# Mutating a minibinder against an HTH hxlR-type protein

The target is an HTH hxlR-type domain-containing protein from Pseudomonadota.

Target sequence: MKWSELSDNWCPVARTLSVLGDRWTLLILRDCLLGLSRFEQFAESSGMTRHILADRLKRLVEAGILVRNPYSEAPKRYDYILTEKGQELAPALMTLRDWGKKHLPVRRASTS

Starting binder, 73 residues: MSKEEKRARRRRKRTLKKYQKDFKKLLKRYKRRLKKAKKAGDKEEAEELEALLKEMKKQLKIQKALIKDLLED

The two are predicted to dock like this:
């Protein structure tokens, strides 16, 4: 499993993939840029299972890309907010946005 | 544009406006928390909140641009 050892790869892109290398992680980051900050918001936006979402959010917090901050005690609820480190990924996501807009347009029914 | 496209566009607009509103509320809440931390003399928490608020303000600019593009699609 060569991809399971990405965090020690000689290539910095490969090391980045050890943190960001799945679609769910990138979708969470896009949602953060759109202003989503709560677990329920992420779950509704992407449709990923709550187990996957919890795992990916934990990984993003451990990587210092998000900070988890409580905003309610009964029940305990958290905000997930981009750190400075996480904000540095915004240009990469905007590049992916532009590429997708250009090369992967949404199919449309005939216009009126 | 078709009826279906007009309905989808209106739904997307409402969702994106809700995200902006919710994020602005989050920003205000963190500003209040910073004020409380400074008043209590909690320098470590105040510094953490200042850093977060700085990044959240940068995010507003990115959010506006991203939402504009999504509304045009």
């Amino acid at each position: 499993m060569k991809w399971s050892e990405l965090s020690d790869n000689w290539c910095p892109v490969a090391r980045t993939l050890s943190v960001l290398g799945d679609r769910w992680t990138l979708l969470i980051l896009r949602d953060c840029l759109l202003g989503l900050s709560r677990f329920e918001q992420f779950a509704e936006s992407s449709g990923m299972t709550r187990h996957i979402l919890a795992d990916r959010l934990k990984r993003l917090v451990e990587a210092g890309i998000l900070v988890r901050n409580p905003y309610s005690e009964a029940p305990k609820r958290y905000d997930y907010i981009l750190t400075e480190k996480g904000q540095e990924l915004a240009p990469a996501l905007m590049t992916l946005r532009d590429w997708g807009k250009k090369h992967l347009p949404v199919r449309r029914a005939s216009t009126s | 544009m078709s009826k279906e496209e007009k309905r989808a566009r209106r739904r997307r607009k409402r969702t994106l406006k809700k995200y902006q509103k919710d994020f602005k509320k989050l920003l205000k809440r963190y500003k209040r928390r910073l004020k409380k931390a400074k008043k209590a003399g909690d320098k470590e928490e105040a510094e953490e909140l200042e850093a977060l608020l700085k990044e959240m303000k940068k995010q507003l600019k990115i959010q506006k641009a991203l939402i504009k593009d999504l509304l045009e699609d």

All structures and outcomes here are computed predictions, with no experiment behind them.

## Trial 1: glycine in place of Glu5, arginine in place of Met56

Problem: Is this binder variant predicted to bind more strongly than the starting design?

Solution: No, it appears to bind far more weakly, and is dropped. Glu5, in the binder's first helix, only grazes the target, while Met56, in the second, packs against target Ile81. The variant cannot be placed reliably on the target. Charge beside a hydrophobic residue may be costly, but glycine could also loosen the helix.

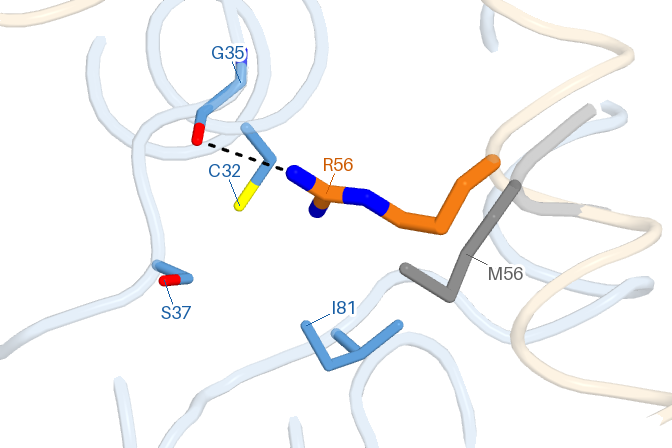
Arginine in place of Met56 near target Cys32 and Ile81, with the old side chain gray, the new orange and target residues blue. Here and below, any dashes link polar atoms that lie close in one sampled model; some don't hold up in repeat predictions, and the text doesn't count them.

## Trial 2: methionine in place of Glu5, phenylalanine in place of Gln63

Problem: How should this variant rank against the starting design in predicted binding?

Solution: Below it, so the start stays. The binder's Gln63, in the second helix, packs against target Leu34 and hydrogen-bonds to its backbone. Phenylalanine's ring cannot make that bond, but the modelled arrangement is too uncertain to blame either mutation.

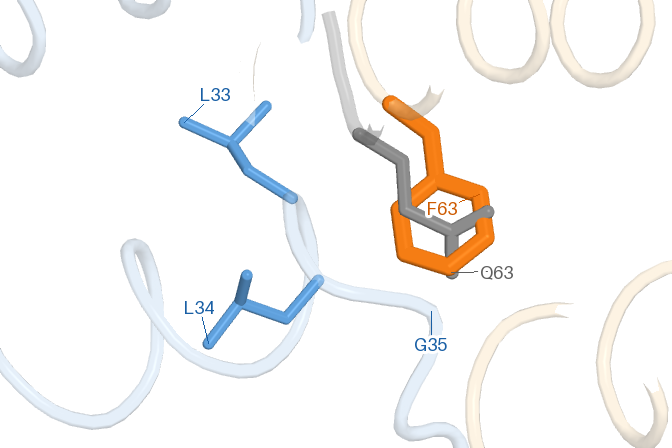
Phenylalanine in place of Gln63, with target Leu33, Leu34 and Gly35.

## Trial 3: asparagine in place of Gln59

Problem: How does this mutation alter the binder's predicted recognition of the target?

Solution: Recognition improves, making this the best design so far. Gln59, in the second helix, hydrogen-bonds to the backbone of target Cys32. Asparagine, one carbon shorter, instead bonds to target Gln87 and the backbone of Leu82, against which it also packs. Binder Lys58 gains a salt bridge with target Glu84. The shorter amide seems to suit these polar partners, although the first helix loses some packing.

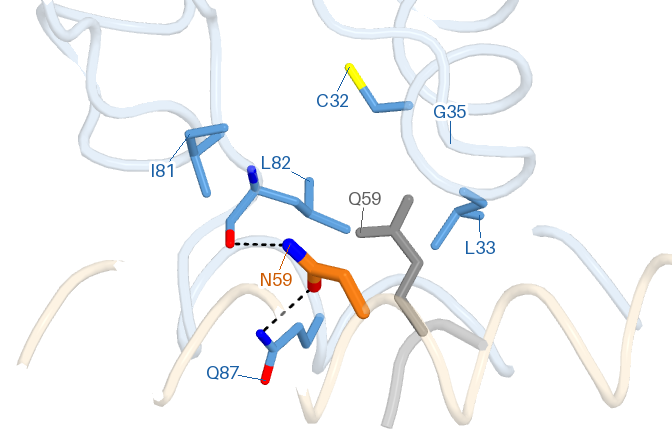
Asparagine in place of Gln59, with target Cys32, Leu82 and Gln87.

## Trial 4: arginine in place of Tyr19, leucine in place of Glu55

Problem: True or false: compared with the best design so far, these mutations change predicted binding very little.

Solution: True, and the pair is not adopted. In the first helix, Tyr19 packs against target Leu34 and Leu36; arginine retains only Leu36. In the second, Leu55 gives up some of glutamate's hydrogen bonding but removes a negative charge beside target Glu84. Gains and losses may cancel.

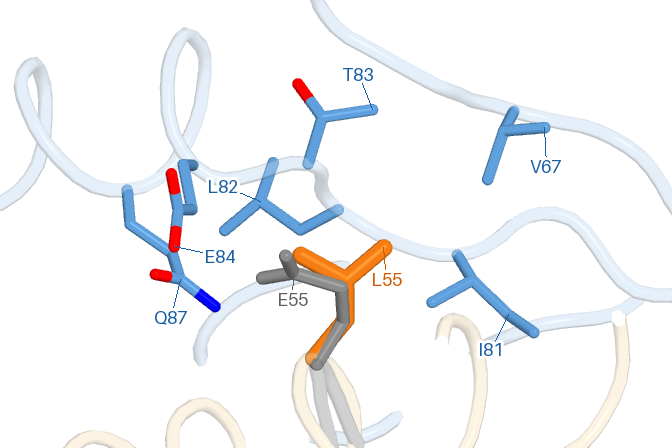
Leucine in place of Glu55, with target Thr83, Glu84 and Gln87.

## Trial 5: leucine in place of Glu55, lysine in place of Glu72

Problem: Is this variant expected to outperform the best design so far at binding?

Solution: Yes, and both mutations are carried forward. Leu55 again removes the like-charge pairing with target Glu84, and now packs against Ile81 as well as Thr83 and Glu84. Binder Tyr30 also regains Ile81. Position 72, ending the second helix, has no lasting target contact with either residue. Leucine is the more visible explanation, but it is not tested alone.

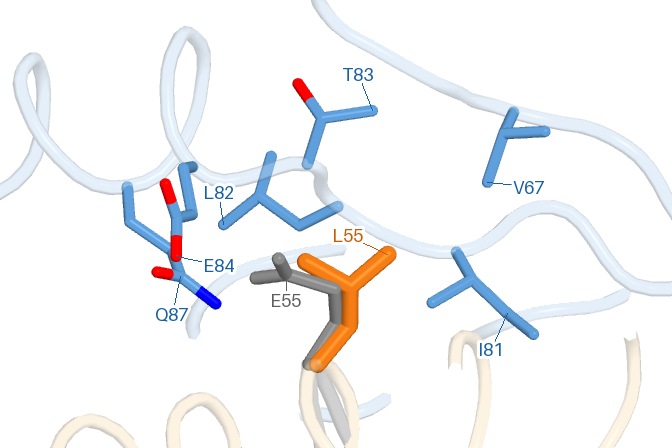
Leucine in place of Glu55, with target Ile81, Thr83 and Glu84.

## Trial 6: threonine in place of both Leu55 and Asp69

Problem: If these mutations were made, would you expect a stronger or weaker binder?

Solution: Weaker, by prediction, so neither is kept. The smaller Thr55 still packs against target Thr83 but loses Ile81 and Glu84. Further along the second helix, Thr69 trades aspartate's salt bridge with target Arg97 for simple packing. Either loss could contribute.

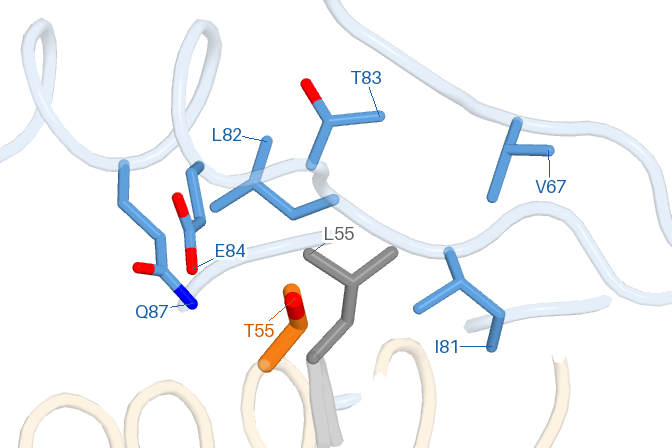
Threonine in place of Leu55, with target Ile81, Thr83 and Glu84.

## Trial 7: asparagine in place of Asp73

Problem: Is this variant predicted to bind more strongly than the best design so far?

Solution: No, it appears comparable, and aspartate stays. This residue at the binder's tail forms a salt bridge with target Lys101. Asparagine substitutes a hydrogen bond, suggesting that a neutral polar partner suffices here.

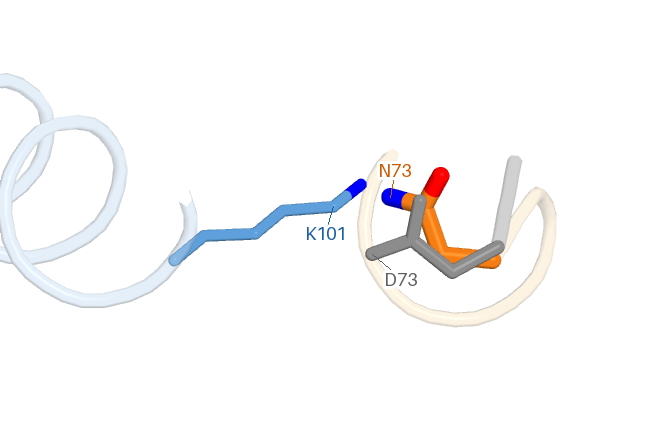
Asparagine in place of Asp73, with target Lys101.

## Trial 8: phenylalanine in place of Arg33, tyrosine in place of Leu66

Problem: Where should this variant rank against the best design so far in predicted binding?

Solution: Level with it, and neither mutation is retained. In the first helix, Phe33 loses arginine's hydrogen bond to target Asn69 and only brushes Tyr71. In the second, Tyr66 keeps leucine's packing against target Leu33, Leu34 and Met94 and adds Arg97. Binder Tyr30 and Leu55 lose target Ile81, perhaps offsetting that gain.

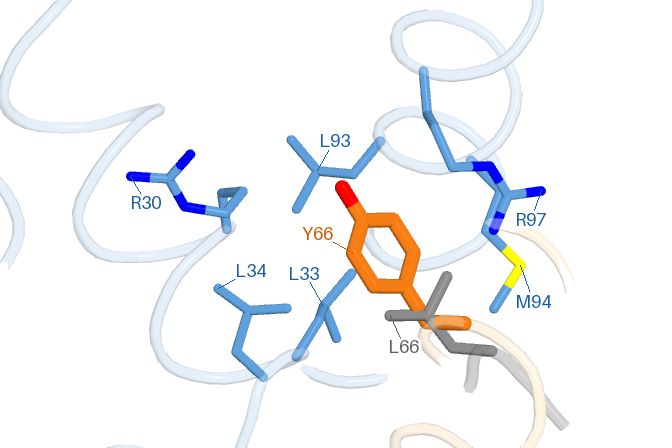
Tyrosine in place of Leu66, with target Leu33, Leu34, Met94 and Arg97.

## Trial 9: tyrosine in place of Leu55

Problem: How does this mutation alter predicted recognition of the target?

Solution: Recognition is essentially unchanged, and leucine stays. Tyrosine preserves the packing against target Ile81, Thr83 and Glu84 and reaches Val67 too. The site evidently has room for a ring, though the added contact brings no clear benefit.

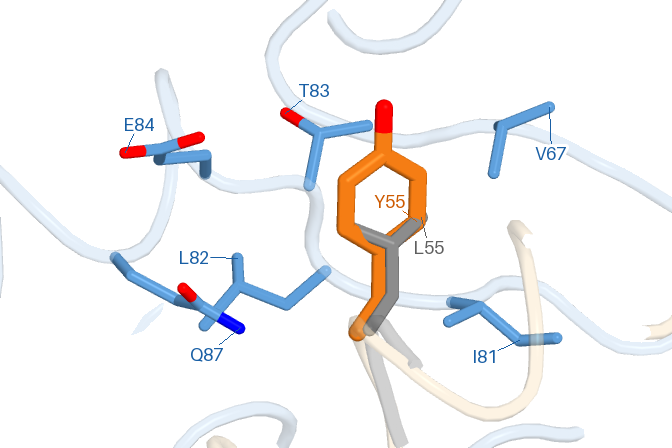
Tyrosine in place of Leu55, with target Val67, Ile81, Thr83 and Glu84.

## Trial 10: methionine in place of Leu52, isoleucine in place of Leu66

Problem: True or false: these second-helix mutations leave predicted binding much like that of the best design so far.

Solution: False; predicted binding improves, and both are carried forward. The longer, flexible Met52 adds target Val67 to leucine's contacts with Asn69 and Ile81. Ile66 keeps target Leu33 and Met94 but releases Leu34. Binder Leu16, Phe23 and Leu26 gain packing, while Tyr30 and Leu55 lose target Ile81. The helices may settle into a better fit, though neither mutation can be credited alone.

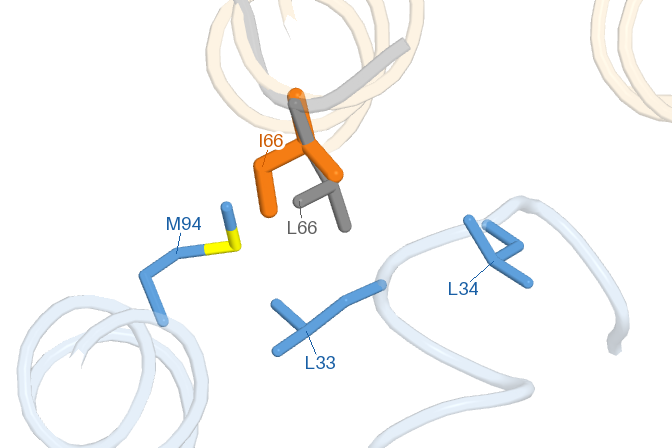
Isoleucine in place of Leu66, with target Leu33, Leu34 and Met94.

## Trial 11: isoleucine in place of Asp69

Problem: Is this variant expected to outperform the best design so far at binding?

Solution: No, they are predicted to perform alike, and aspartate remains. Binder Asp69 forms a salt bridge with target Arg97 but also lies near the negative Asp98. Isoleucine gives up both attraction and repulsion and packs against target Met94, apparently an even trade.

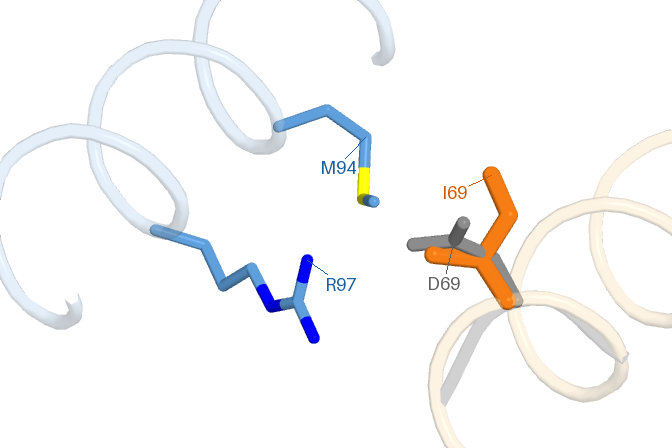
Isoleucine in place of Asp69, with target Met94 and Arg97.

## Trial 12: glutamate in place of Arg29, valine in place of Leu34

Problem: With these mutations in its first helix, would you expect the binder to be stronger or weaker?

Solution: Neither; it is predicted to be comparable, and is set aside. Glu29 removes a positive charge near target Arg38 but finds no stable partner. Binder position 34 makes no consistent target contact as leucine or valine. Binder Arg33 and Glu48 lose hydrogen bonds to target Asn69, possibly cancelling any relief.

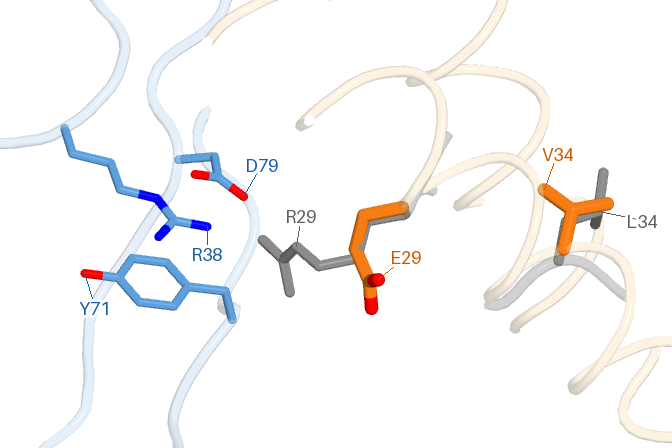
Glutamate in place of Arg29 and valine in place of Leu34, with target Arg38, Tyr71 and Asp79.

## Trial 13: isoleucine in place of Phe23, lysine in place of Leu55

Problem: Is this variant predicted to bind more strongly than the best design so far?

Solution: No, it appears to bind far more weakly, and is discarded. In the first helix, Phe23 spans target Gly35 and Ile81, whereas isoleucine reaches only Gly35. Binder Leu16 and Leu26 lose their packing too. Lys55 keeps target Thr83 and adds Val67, but forms no salt bridge with Glu84. A loosened first helix is plausible, though lysine may share the blame.

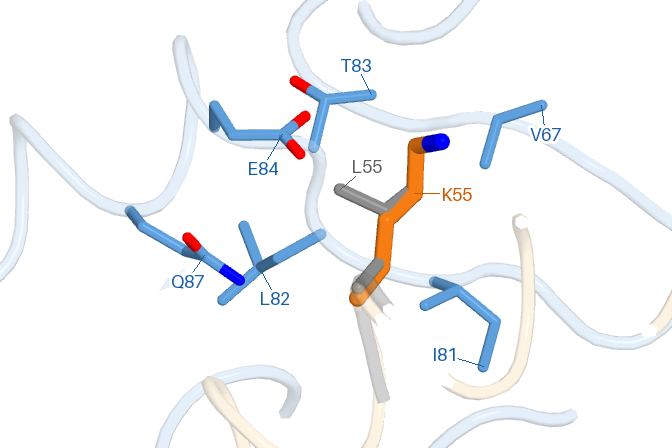
Lysine in place of Leu55, with target Val67, Thr83 and Glu84.

## Trial 14: phenylalanine in place of Tyr30, alanine in place of Lys58

Problem: How should this variant rank against the best design so far in predicted binding?

Solution: Below it, so both are dropped. Tyr30, in the first helix, packs against and hydrogen-bonds to target Asn69 and Asp79. Lacking the hydroxyl, phenylalanine keeps only the Asn69 packing. In the second helix, Ala58 hardly reaches target Gln87, against which lysine packs. Both losses may matter.

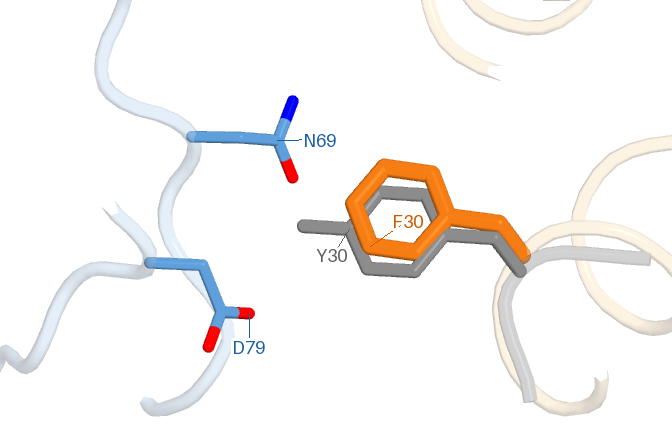
Phenylalanine in place of Tyr30, with target Asn69 and Asp79.

## Trial 15: valine in place of Ile62, leucine in place of Asp73

Problem: How do these mutations alter predicted recognition of the target?

Solution: Recognition worsens, and neither is kept. In the second helix, the smaller Val62 loses isoleucine's packing against target Gln87, and binder Lys58 and Asn59 also lose contacts with that residue. Leu73 forfeits salt bridges with target Arg97 and Lys101 and, unlike asparagine, cannot offer a side-chain hydrogen bond. Either site could explain the decline.

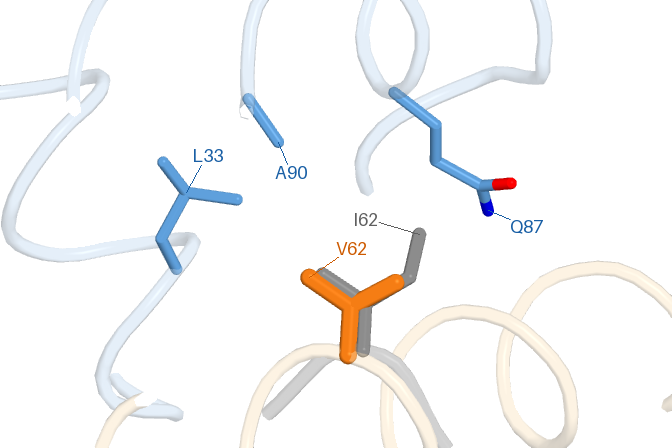
Valine in place of Ile62, with target Leu33, Gln87 and Ala90.

## Trial 16: arginine in place of Lys58, tyrosine in place of Ile67

Problem: True or false: compared with the best design so far, these second-helix mutations change predicted binding very little.

Solution: False; predicted binding deteriorates, and the pair is rejected. Arg58 adds a hydrogen bond to target Gln87. Tyr67 packs against target Leu34, which isoleucine only skims, and bonds to its backbone. These gains do not explain the outcome. A possible cause is that binder Gln63 loses its bond to the backbone of target Cys32 and its packing against Leu33.

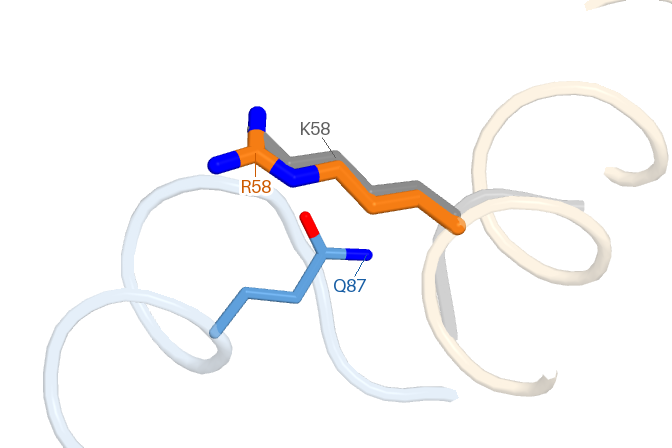
Arginine in place of Lys58, with target Gln87.

## Trial 17: alanine in place of Leu16, phenylalanine in place of Leu70

Problem: Is this variant expected to outperform the best design so far at binding?

Solution: No, it is predicted to underperform by a wide margin, and is dropped. In the first helix, Ala16 loses leucine's packing against target Leu34. In the second, Phe70 adds target Leu34 and Met94 to the existing Arg97 contact. Binder Glu48 and Gln63 lose hydrogen bonds, hinting that the lost leucine, the bulkier ring or both disturb the wider fit.

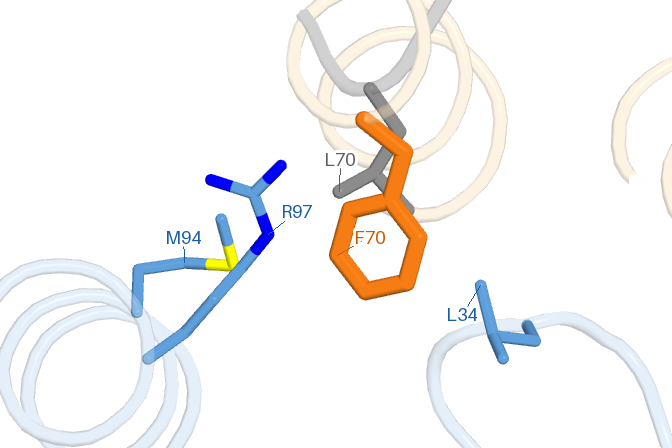
Phenylalanine in place of Leu70, with target Leu34, Met94 and Arg97.

## The resulting design

The best design overall comes from trial 10 and carries Met52, Leu55, Asn59, Ile66 and Lys72. It is predicted to bind far better than the start, with a confidently modelled interface.

Final sequence: MSKEEKRARRRRKRTLKKYQKDFKKLLKRYKRRLKKAKKAGDKEEAEELEAMLKLMKKNLKIQKAIIKDLLKD

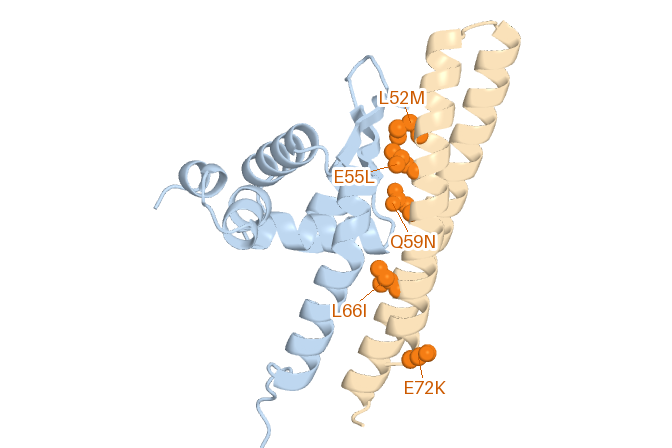
The whole final complex, with the target pale blue, the binder pale orange and side chains that differ from the start as orange spheres.

## What this target wants from a binder

The predictions favor hydrophobic side chains over two target patches. Binder Phe23, Met52 and Met56 cover target Ile81, while Leu16, Tyr19 and Ile66 cover target Leu33, Leu34, Leu36 and Met94 between them. Binder position 55, beside target Thr83 and Glu84, accepts leucine or tyrosine.

They also favor well-placed polar groups. The clearest case is the short amide of binder Asn59, which meets target Gln87 and the Leu82 backbone, flanked by binder Lys58 and Ile62. The best design also keeps binder Gln63 against the target's Cys32 backbone and binder Tyr30 bonded to target Asn69 and Asp79. Near target Arg97 and Lys101 there is latitude: binder position 69 takes aspartate or isoleucine, and 73 aspartate or asparagine.

The predictions disfavor shrinking the binder's packing residues at 16, 23, 55 and 62, putting positive charge at 55 or 56, and removing hydrogen-bonding groups at 30, 63 and 73, although each warning rests on paired mutations. Added bulk at 67 or 70 also appears in poorer designs, where new contacts come with the loss of established ones.